Mutating a nanobody against DNA polymerase III subunit gamma/tau

An aspartate sits midway along one of the target's helices, with charged and greasy side chains on either side. The target is DNA polymerase III subunit gamma/tau from Flavobacteriales, possibly just one domain of it, and our binder is a nanobody. All structures and outcomes here are model predictions, so experiments might show something different.

The target sequence: MPSNHFTETDLRTEWQKFLTELKKRDIIIYSAISSFILQKKDENTIEITYPSDSAKSEFEKVRADFFNHFMHKVSHFNIAVEYKNDVTLKKEIMTKRKIFDKFAEINPVLKELDEIFKFDLS

The starting nanobody: QVQLQESGGGLVQAGGSLRLTCALSERVLGADVLGWFRQPPGKEREFVASLGSSIGYAHYTDSVKGRFTISRDNAENTLYLQMNSLKTEDTAVYYCAALRDNRGSVVNFYAYWGQGTQVTVSS

The two are predicted to dock like this:
């Protein structure tokens, strides 16, 4: 079984493609795992950083789809996974304020309205 | 008891089409990945296509992309391989497989295999 070299870019690209398809097919699982960080730790090891045990359980429902695809795509069939919990990863759970601020970055009218009206978005 | 049973093989002219069918027993319905593999004459078994059971993510070996389509009918518990624009190089015994992820730290799939069906593509 081959164990061809893969790059951090390969991993990131295929993870983002997977998330894009997952969002179309199961928004619940997508929402649970979209914040995960997959990193190449060494030639045979992917480190997965996750925010909670419940999110990890959701990932385990679909991890076979991802790994089967990835391993065939890069021709590497000796992959180990190391899980790392990081509860601060939930930082991108969007509050109403955070969602508004992201849109205001690209629309100056929203930014001006926020300053005038002090929207309550909590 | 047979857990996977292929059918639909046969002799076909180059450029023709065949549809392979794999009947899945209840014992393998929980598989994480379903796949098609083939063994050409005098060669080792090689990967053809796979379909993830959770979200239906499909992958194909390069030599069959655009010509073969893997699909599943959940109501009939059946896996298909539609093979179009067949070439003499596609001649092989075709096997369906049901793969289970061990959920371990080393990513490993335990495979159940069918008995195979012969596909012969003549020029």
């Amino acid at each position: 079984m081959p164990s061809n070299h893969f790059t951090e870019t390969d991993l990131r690209t295929e993870w983002q493609k997977f998330l894009t398809e997952l969002k179309k097919r199961d928004i619940i699982i997508y929402s649970a795992i979209s914040s995960f960080i997959l990193q190449k730790k060494d030639e045979n090891t992917i480190e997965i950083t996750y925010p909670s045990d419940s999110a990890k359980s959701e990932f385990e429902k679909v991890r076979a789809d991802f790994f089967n695809h990835f391993m065939h795509k890069v021709s590497h069939f000796n992959i180990a996974v190391e899980y790392k919990n990081d509860v601060t990863l939930k930082k991108e759970i969007m509050t109403k304020r955070k969602i508004f601020d992201k849109f205001a970055e690209i629309n100056p009218v929203l930014k001006e309205l926020d300053e005038i009206f002090k929207f309550d978005l909590s | 008891q047979v857990q996977l049973q292929e059918s639909g093989g046969g002799l076909v002219q180059a450029g023709g089409s065949l549809r392979l069918t794999c009947a899945l027993s209840e014992r393998v319905l929980g598989a994480d990945v379903l796949g098609w593999f083939r063994q050409p004459p005098g060669k080792e078994r090689e990967f053809v296509a796979s379909l993830g059971s959770s979200i239906g993510y499909a992958h194909y070996t390069d030599s069959v992309k655009g010509r073969f389509t893997i699909s599943r009918d959940n109501a009939e518990n059946t896996l298909y391989l539609q093979m179009n624009s067949l070439k003499t190089e596609d001649t092989a015994v075709y096997y369906c497989a049901a793969l289970r992820d061990n959920r371990g730290s080393v990513v490993n799939f335990y495979a159940y295999w069918g008995q195979g069906t012969q596909v012969t593509v003549s020029s």

Numbering runs sequentially along each chain, with no antibody scheme. That aspartate is the target's Asp65. The nanobody's CDR2 lies against it, while CDR3 reaches past the target's Arg63 to a strand carrying Ile79 and Val81. Mutations are always in the nanobody, and each candidate is built on the running best and compared with it.

1. We begin with arginine in place of Val33 in CDR1 and threonine in place of Val106 in CDR3. What this candidate does to predicted binding is reduce it. Arg33 forms a salt bridge with the target's Asp65 but gives up valine's packing on Ala64, and the nanobody's Ser50 and Gly56 lose hydrogen bonds. Position 106 only grazes the target either way. A new charge pair evidently guarantees nothing.

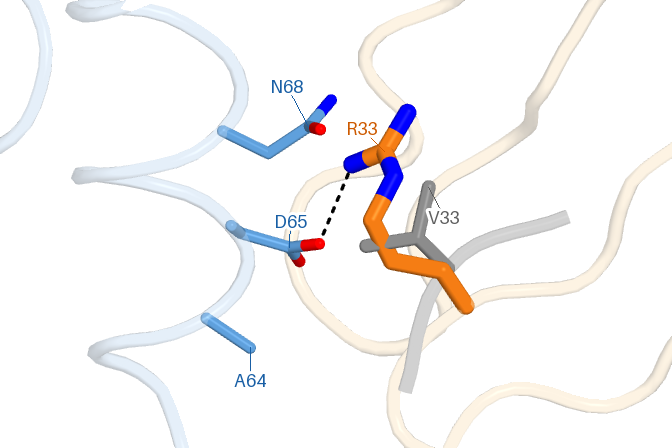
Arginine in place of Val33 near Ala64, Asp65 and Asn68, with the old side chain gray, the new one orange and target residues blue. Each close-up shows one of several predicted models, with close polar atoms joined by dashes; the text goes by what most predictions agree on, which may be fewer bonds.

2. Glutamine in place of Tyr57, glutamate in place of Asp101 and valine in place of Ser105 are worth a look, because together they severely impair predicted binding. In CDR2, tyrosine packs on the target's Phe18, Glu21 and His69 and hydrogen-bonds to His69, whereas glutamine just brushes that histidine. In CDR3, Glu101 keeps the salt bridge to the target's Arg63 and Val105 keeps its backbone bond, so the missing ring is my main suspect.

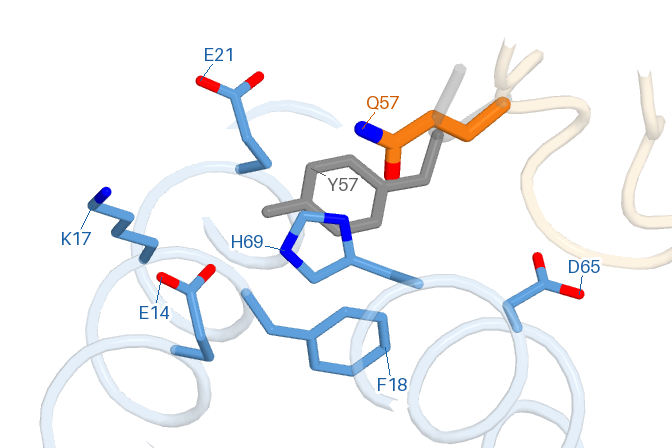
Glutamine in place of Tyr57, with the target's Phe18, Glu21 and His69.

3. Here's what arginine in place of Ser54, asparagine in place of Ser105 and leucine in place of Val107 do to this binder: they raise its predicted affinity. In CDR2, Arg54 trades serine's hydrogen bond to the target's Lys61 for packing along Lys61, Val62 and Asp65, and its backbone bonds to Asp65. Asn105 adds packing on the target's Val81. Leu107 stays on Phe67 and Met71 but loses the backbone bond to Ile79. We cannot divide the credit, and all three carry forward as the running best.

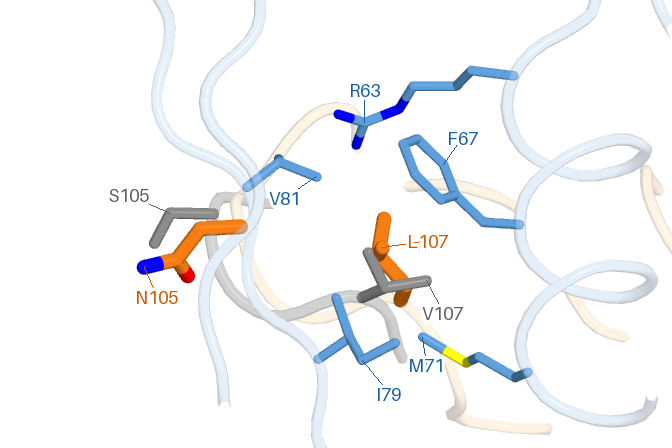
Leucine in place of Val107 and asparagine in place of Ser105, with the target's Phe67, Met71, Ile79 and Val81.

4. The binder with alanine in place of Val33 and glycine in place of Arg103 is predicted to be a much weaker hit than the running best. Alanine loses valine's hold on the target's Ala64 and Asn68, and glycine has no side chain to lay against Glu60. Both mutations remove packing, and glycine may also loosen CDR3.

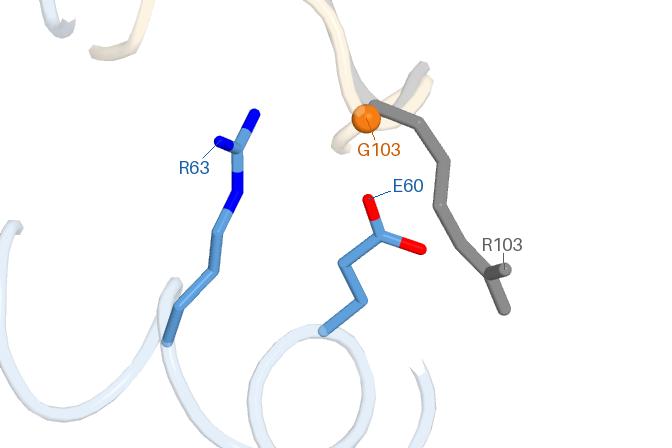
Glycine in place of Arg103, with the target's Glu60 and Arg63.

5. What lysine in place of Gly52 and asparagine in place of Leu107 do to predicted binding is reduce it sharply. The candidate cannot be placed reliably on the target, so we can reason only from the old contacts. Lysine may be too bulky where glycine skims the target's Asp65, and polar asparagine seems ill suited to the greasy patch of Phe67, Met71 and Val81.

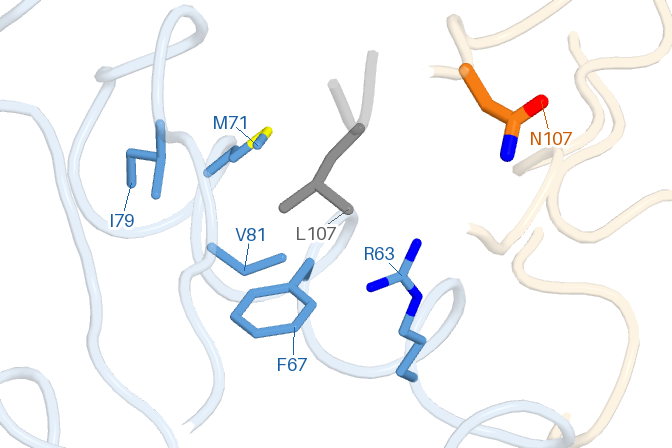
Asparagine in place of Leu107, laid onto the earlier design's pose, with the target's Phe67, Met71 and Val81.

6. Histidine in place of Ile55, with glutamate in place of Asp101, is worth a look, because the pair impairs modelled binding. Isoleucine nestles among the target's Phe18, Glu21, Leu22 and Asp65. The flatter, more polar histidine packs only on Leu22 and loses the backbone bond to Arg25. Glu101 keeps its salt bridge, but the nanobody's Arg103 now crowds the target's like-charged Arg63, so either mutation could be costly.

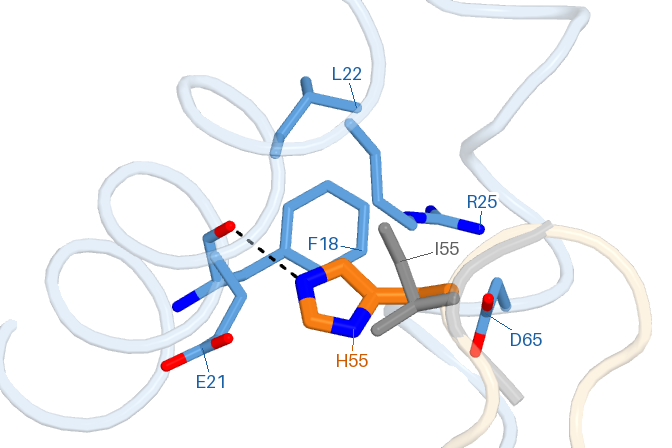
Histidine in place of Ile55, with the target's Phe18, Glu21, Leu22, Arg25 and Asp65.

7. Here's what leucine in place of Arg54, aspartate in place of Gly56 and serine in place of Asn108 do: they lower predicted affinity. Leu54 still meets the target's Val62 but no longer packs on Lys61 or Asp65. Asp56 loses glycine's backbone bond to Asp65, perhaps because an acid is unwelcome so near another. Position 108 has little contact to lose.

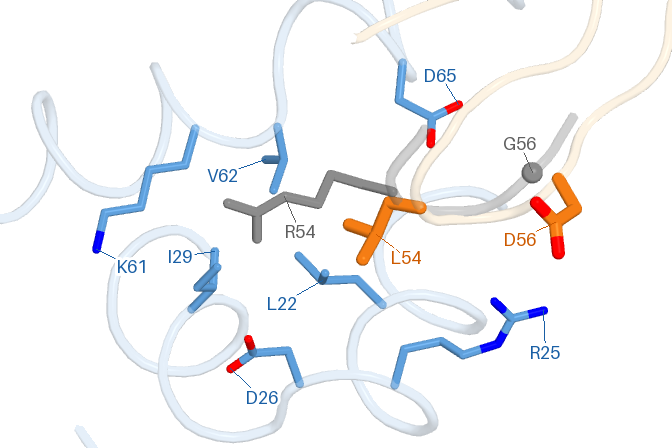
Leucine in place of Arg54 and aspartate in place of Gly56, with the target's Arg25, Lys61, Val62 and Asp65.

8. The binder with tyrosine in place of Asp32 and valine in place of Leu107 is predicted to be a stronger hit than the running best. The restored valine regains its packing and backbone bond with the target's Ile79, as might suit a residue that favors strands. Tyr32, in CDR1, only skims the target's Ala64 and Asp65, though it removes a negative charge near the latter. The nanobody's Arg54 also gains a salt bridge with the target's Asp26. Both mutations enter the running best.

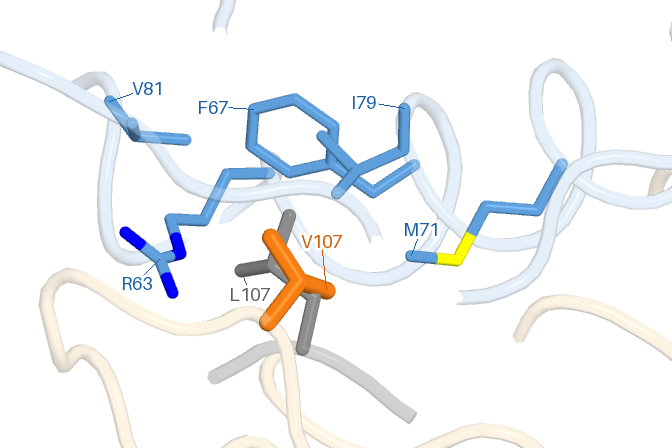
Valine in place of Leu107, with the target's Phe67, Met71, Ile79 and Val81.

9. What serine in place of Tyr32, serine in place of Gly52 and arginine in place of Ser53 do to predicted binding is essentially nothing. Ser32 is as peripheral as tyrosine, and Arg53 keeps the backbone bond to the target's Asp65. Ser52 gains a hydrogen bond to that aspartate while the nanobody's Gly56 loses one, possibly an even trade. The running best stands.

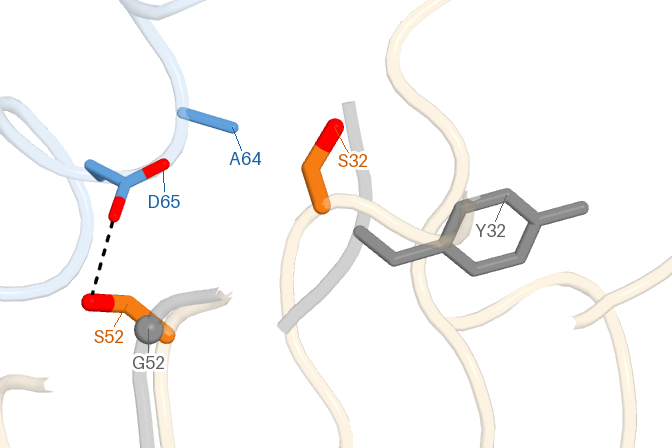
Serine in place of both Tyr32 and Gly52, with the target's Ala64 and Asp65.

10. Serine in place of Tyr32, now with tryptophan in place of Leu99, is worth a look, because it impairs computed binding. Ser32 again changes little. Leu99, in CDR3, has no lasting contact, while tryptophan reaches the target's Ala64, Asn68 and Met71. But the nanobody's Phe109 comes off Ala64 and Val107 loses its backbone bond, suggesting that the large ring displaces its neighbors.

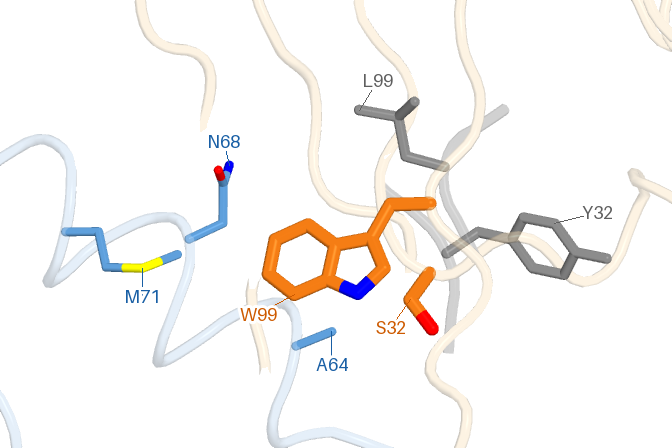
Tryptophan in place of Leu99 and serine in place of Tyr32, with the target's Ala64, Asn68 and Met71.

11. Here's what serine in place of Gly52, arginine in place of Ser53 and tryptophan in place of Leu99 do: they lower expected affinity. Ser52 again bonds to the target's Asp65, though Arg53 now only grazes it. Trp99 packs as before, and this time the nanobody's Asp101 loses its salt bridge with Arg63. Both CDR2 mutations appear in the neutral candidate 9, which points toward the tryptophan.

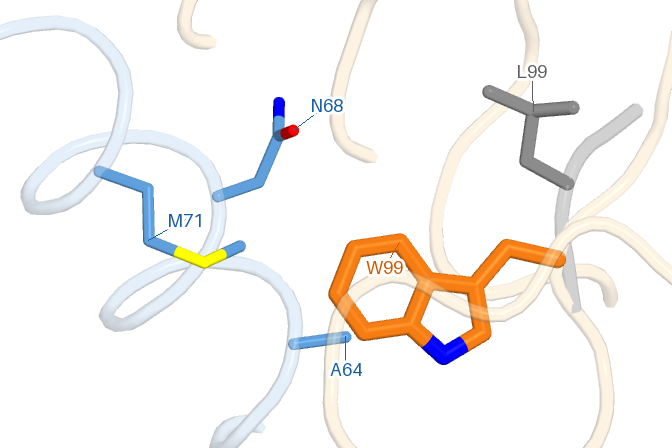
Tryptophan in place of Leu99, with the target's Ala64, Asn68 and Met71.

12. The binder with phenylalanine in place of Tyr32, tyrosine in place of Asp101 and tryptophan in place of Phe109 is predicted to be a far weaker hit. Tyr101 packs on the target's Ala64, Phe67 and Met71 but forfeits the salt bridge with Arg63. Trp109 loses phenylalanine's contact with Ala64, and Phe32 makes no stable contact. The added bulk apparently cannot replace what is lost.

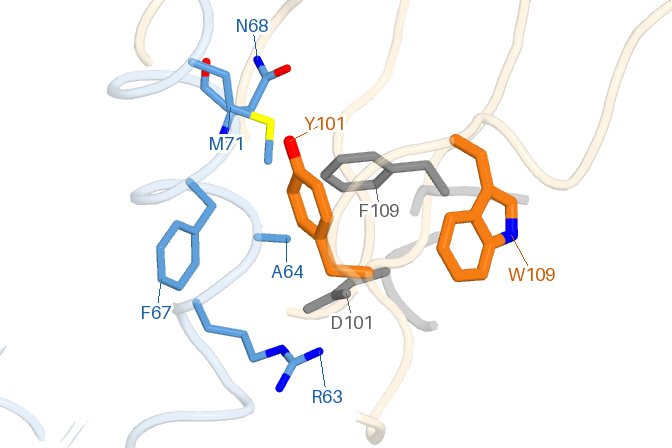
Tyrosine in place of Asp101 and tryptophan in place of Phe109, with the target's Arg63, Ala64, Phe67 and Met71.

13. What asparagine in place of both His59 and Asp101 does to predicted binding is reduce it greatly. In CDR2, Asn59 hydrogen-bonds to the target's Asn68 and His69 and still meets His72, but lacks the ring's packing on His69. Asn101 offers the target's Arg63 only a neutral hydrogen bond, and the nanobody's Val107 lets go of Ile79. The lost charge may matter, though it is not tested alone.

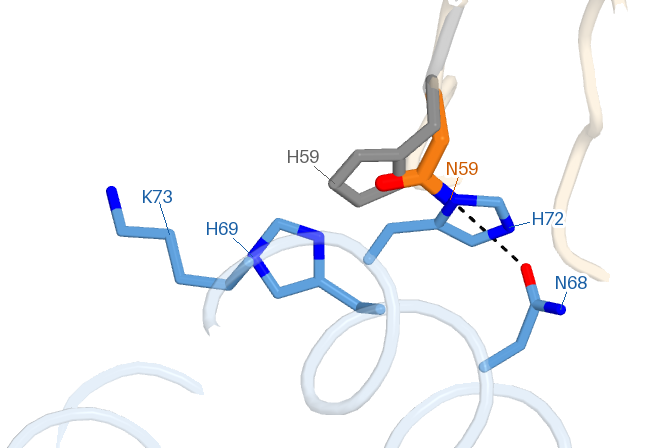
Asparagine in place of His59, with the target's Asn68, His69 and His72.

14. Leucine in place of Tyr32, glutamine in place of Gly104 and phenylalanine in place of Val106 are worth a look, because they impair modelled binding. Leu32 gains packing on the target's Ala64, and Phe106 on Phe67 and Met71. However, Gln104 loses glycine's backbone bond to Arg63, and the nanobody's Arg103 and Asn105 lose their bonds to the target's backbone. The tip of CDR3 seems to be pushed out of position.

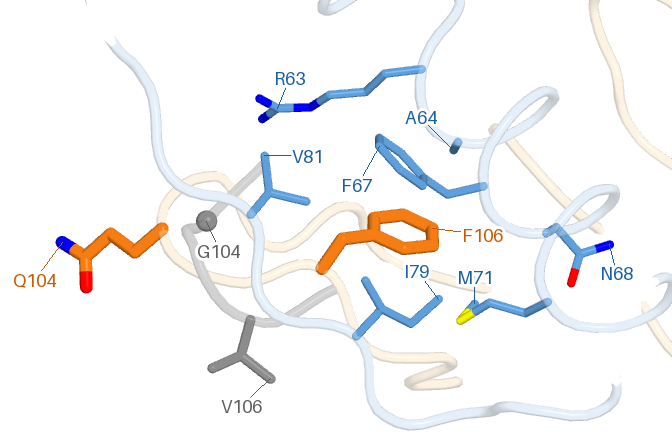
Phenylalanine in place of Val106 and glutamine in place of Gly104, with the target's Arg63, Phe67 and Met71.

15. Here's what serine in place of Gly52 and tryptophan in place of Leu99 do: they lower predicted affinity steeply. Ser52 bonds to the target's Asp65, but the nanobody's Ser53 and Gly56 lose their backbone bonds to it. Trp99 packs on the target's Ala64, Phe67 and Asn68 while Asp101 slips off Ala64, again suggesting crowding. The contacts do not clearly explain why this fares worse than candidate 11.

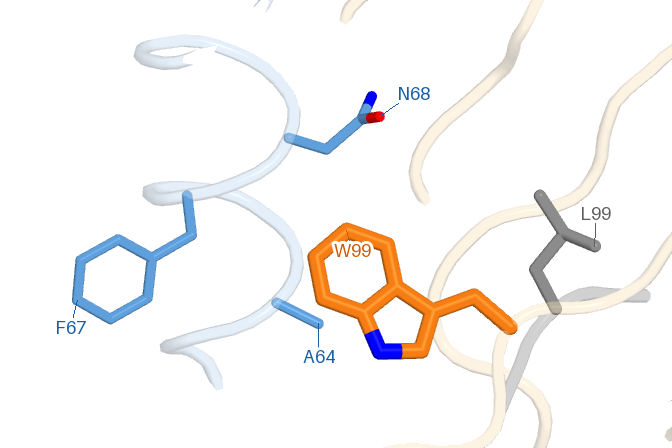
Tryptophan in place of Leu99, with the target's Ala64, Phe67 and Asn68.

The overall best is candidate 8, with tyrosine in place of Asp32, arginine in place of Ser54 and asparagine in place of Ser105. It is predicted to bind far better than the starting nanobody, and its interface is modelled with confidence.

Its sequence: QVQLQESGGGLVQAGGSLRLTCALSERVLGAYVLGWFRQPPGKEREFVASLGSRIGYAHYTDSVKGRFTISRDNAENTLYLQMNSLKTEDTAVYYCAALRDNRGNVVNFYAYWGQGTQVTVSS

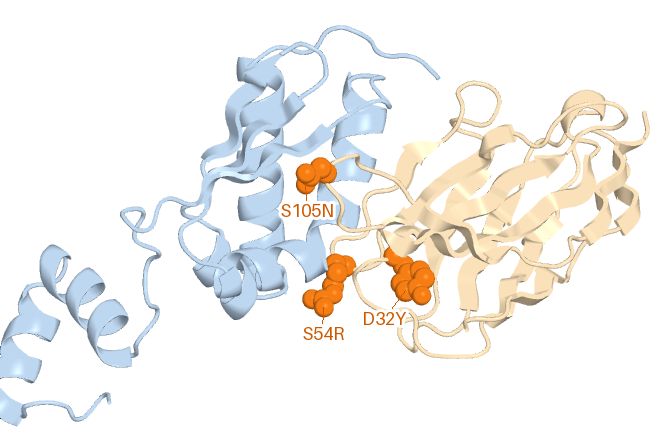
The whole final complex, with the target pale blue, the binder pale orange and side chains that differ from the start as orange spheres.

So what does this target want? Mutations always come in groups here, so each preference is an inference. In CDR2, the predictions favor a backbone that hydrogen-bonds to the target's Asp65 from positions 53 through 56, with glycine at 56. They favor arginine at 54 for the target's Asp26 and Val62, a branched hydrophobic side chain at 55 for Phe18 and Leu22, and rings at 57 and 59 around His69. In CDR1, valine at 33 covers the target's Ala64 and Asn68, while 32 looks more tolerant.

In CDR3, they favor aspartate at 101 for the target's Arg63, arginine at 103 against Glu60, glycine at 104 and phenylalanine at 109 on Ala64. Asparagine at 105 and valine at 107 pair with the target's strand, with the valine also resting on Phe67 and Met71. The predictions disfavor tryptophan at 99, polar replacements at 55 or 107, any tested substitute for Asp101, and extra bulk that gains packing at the expense of backbone hydrogen bonds.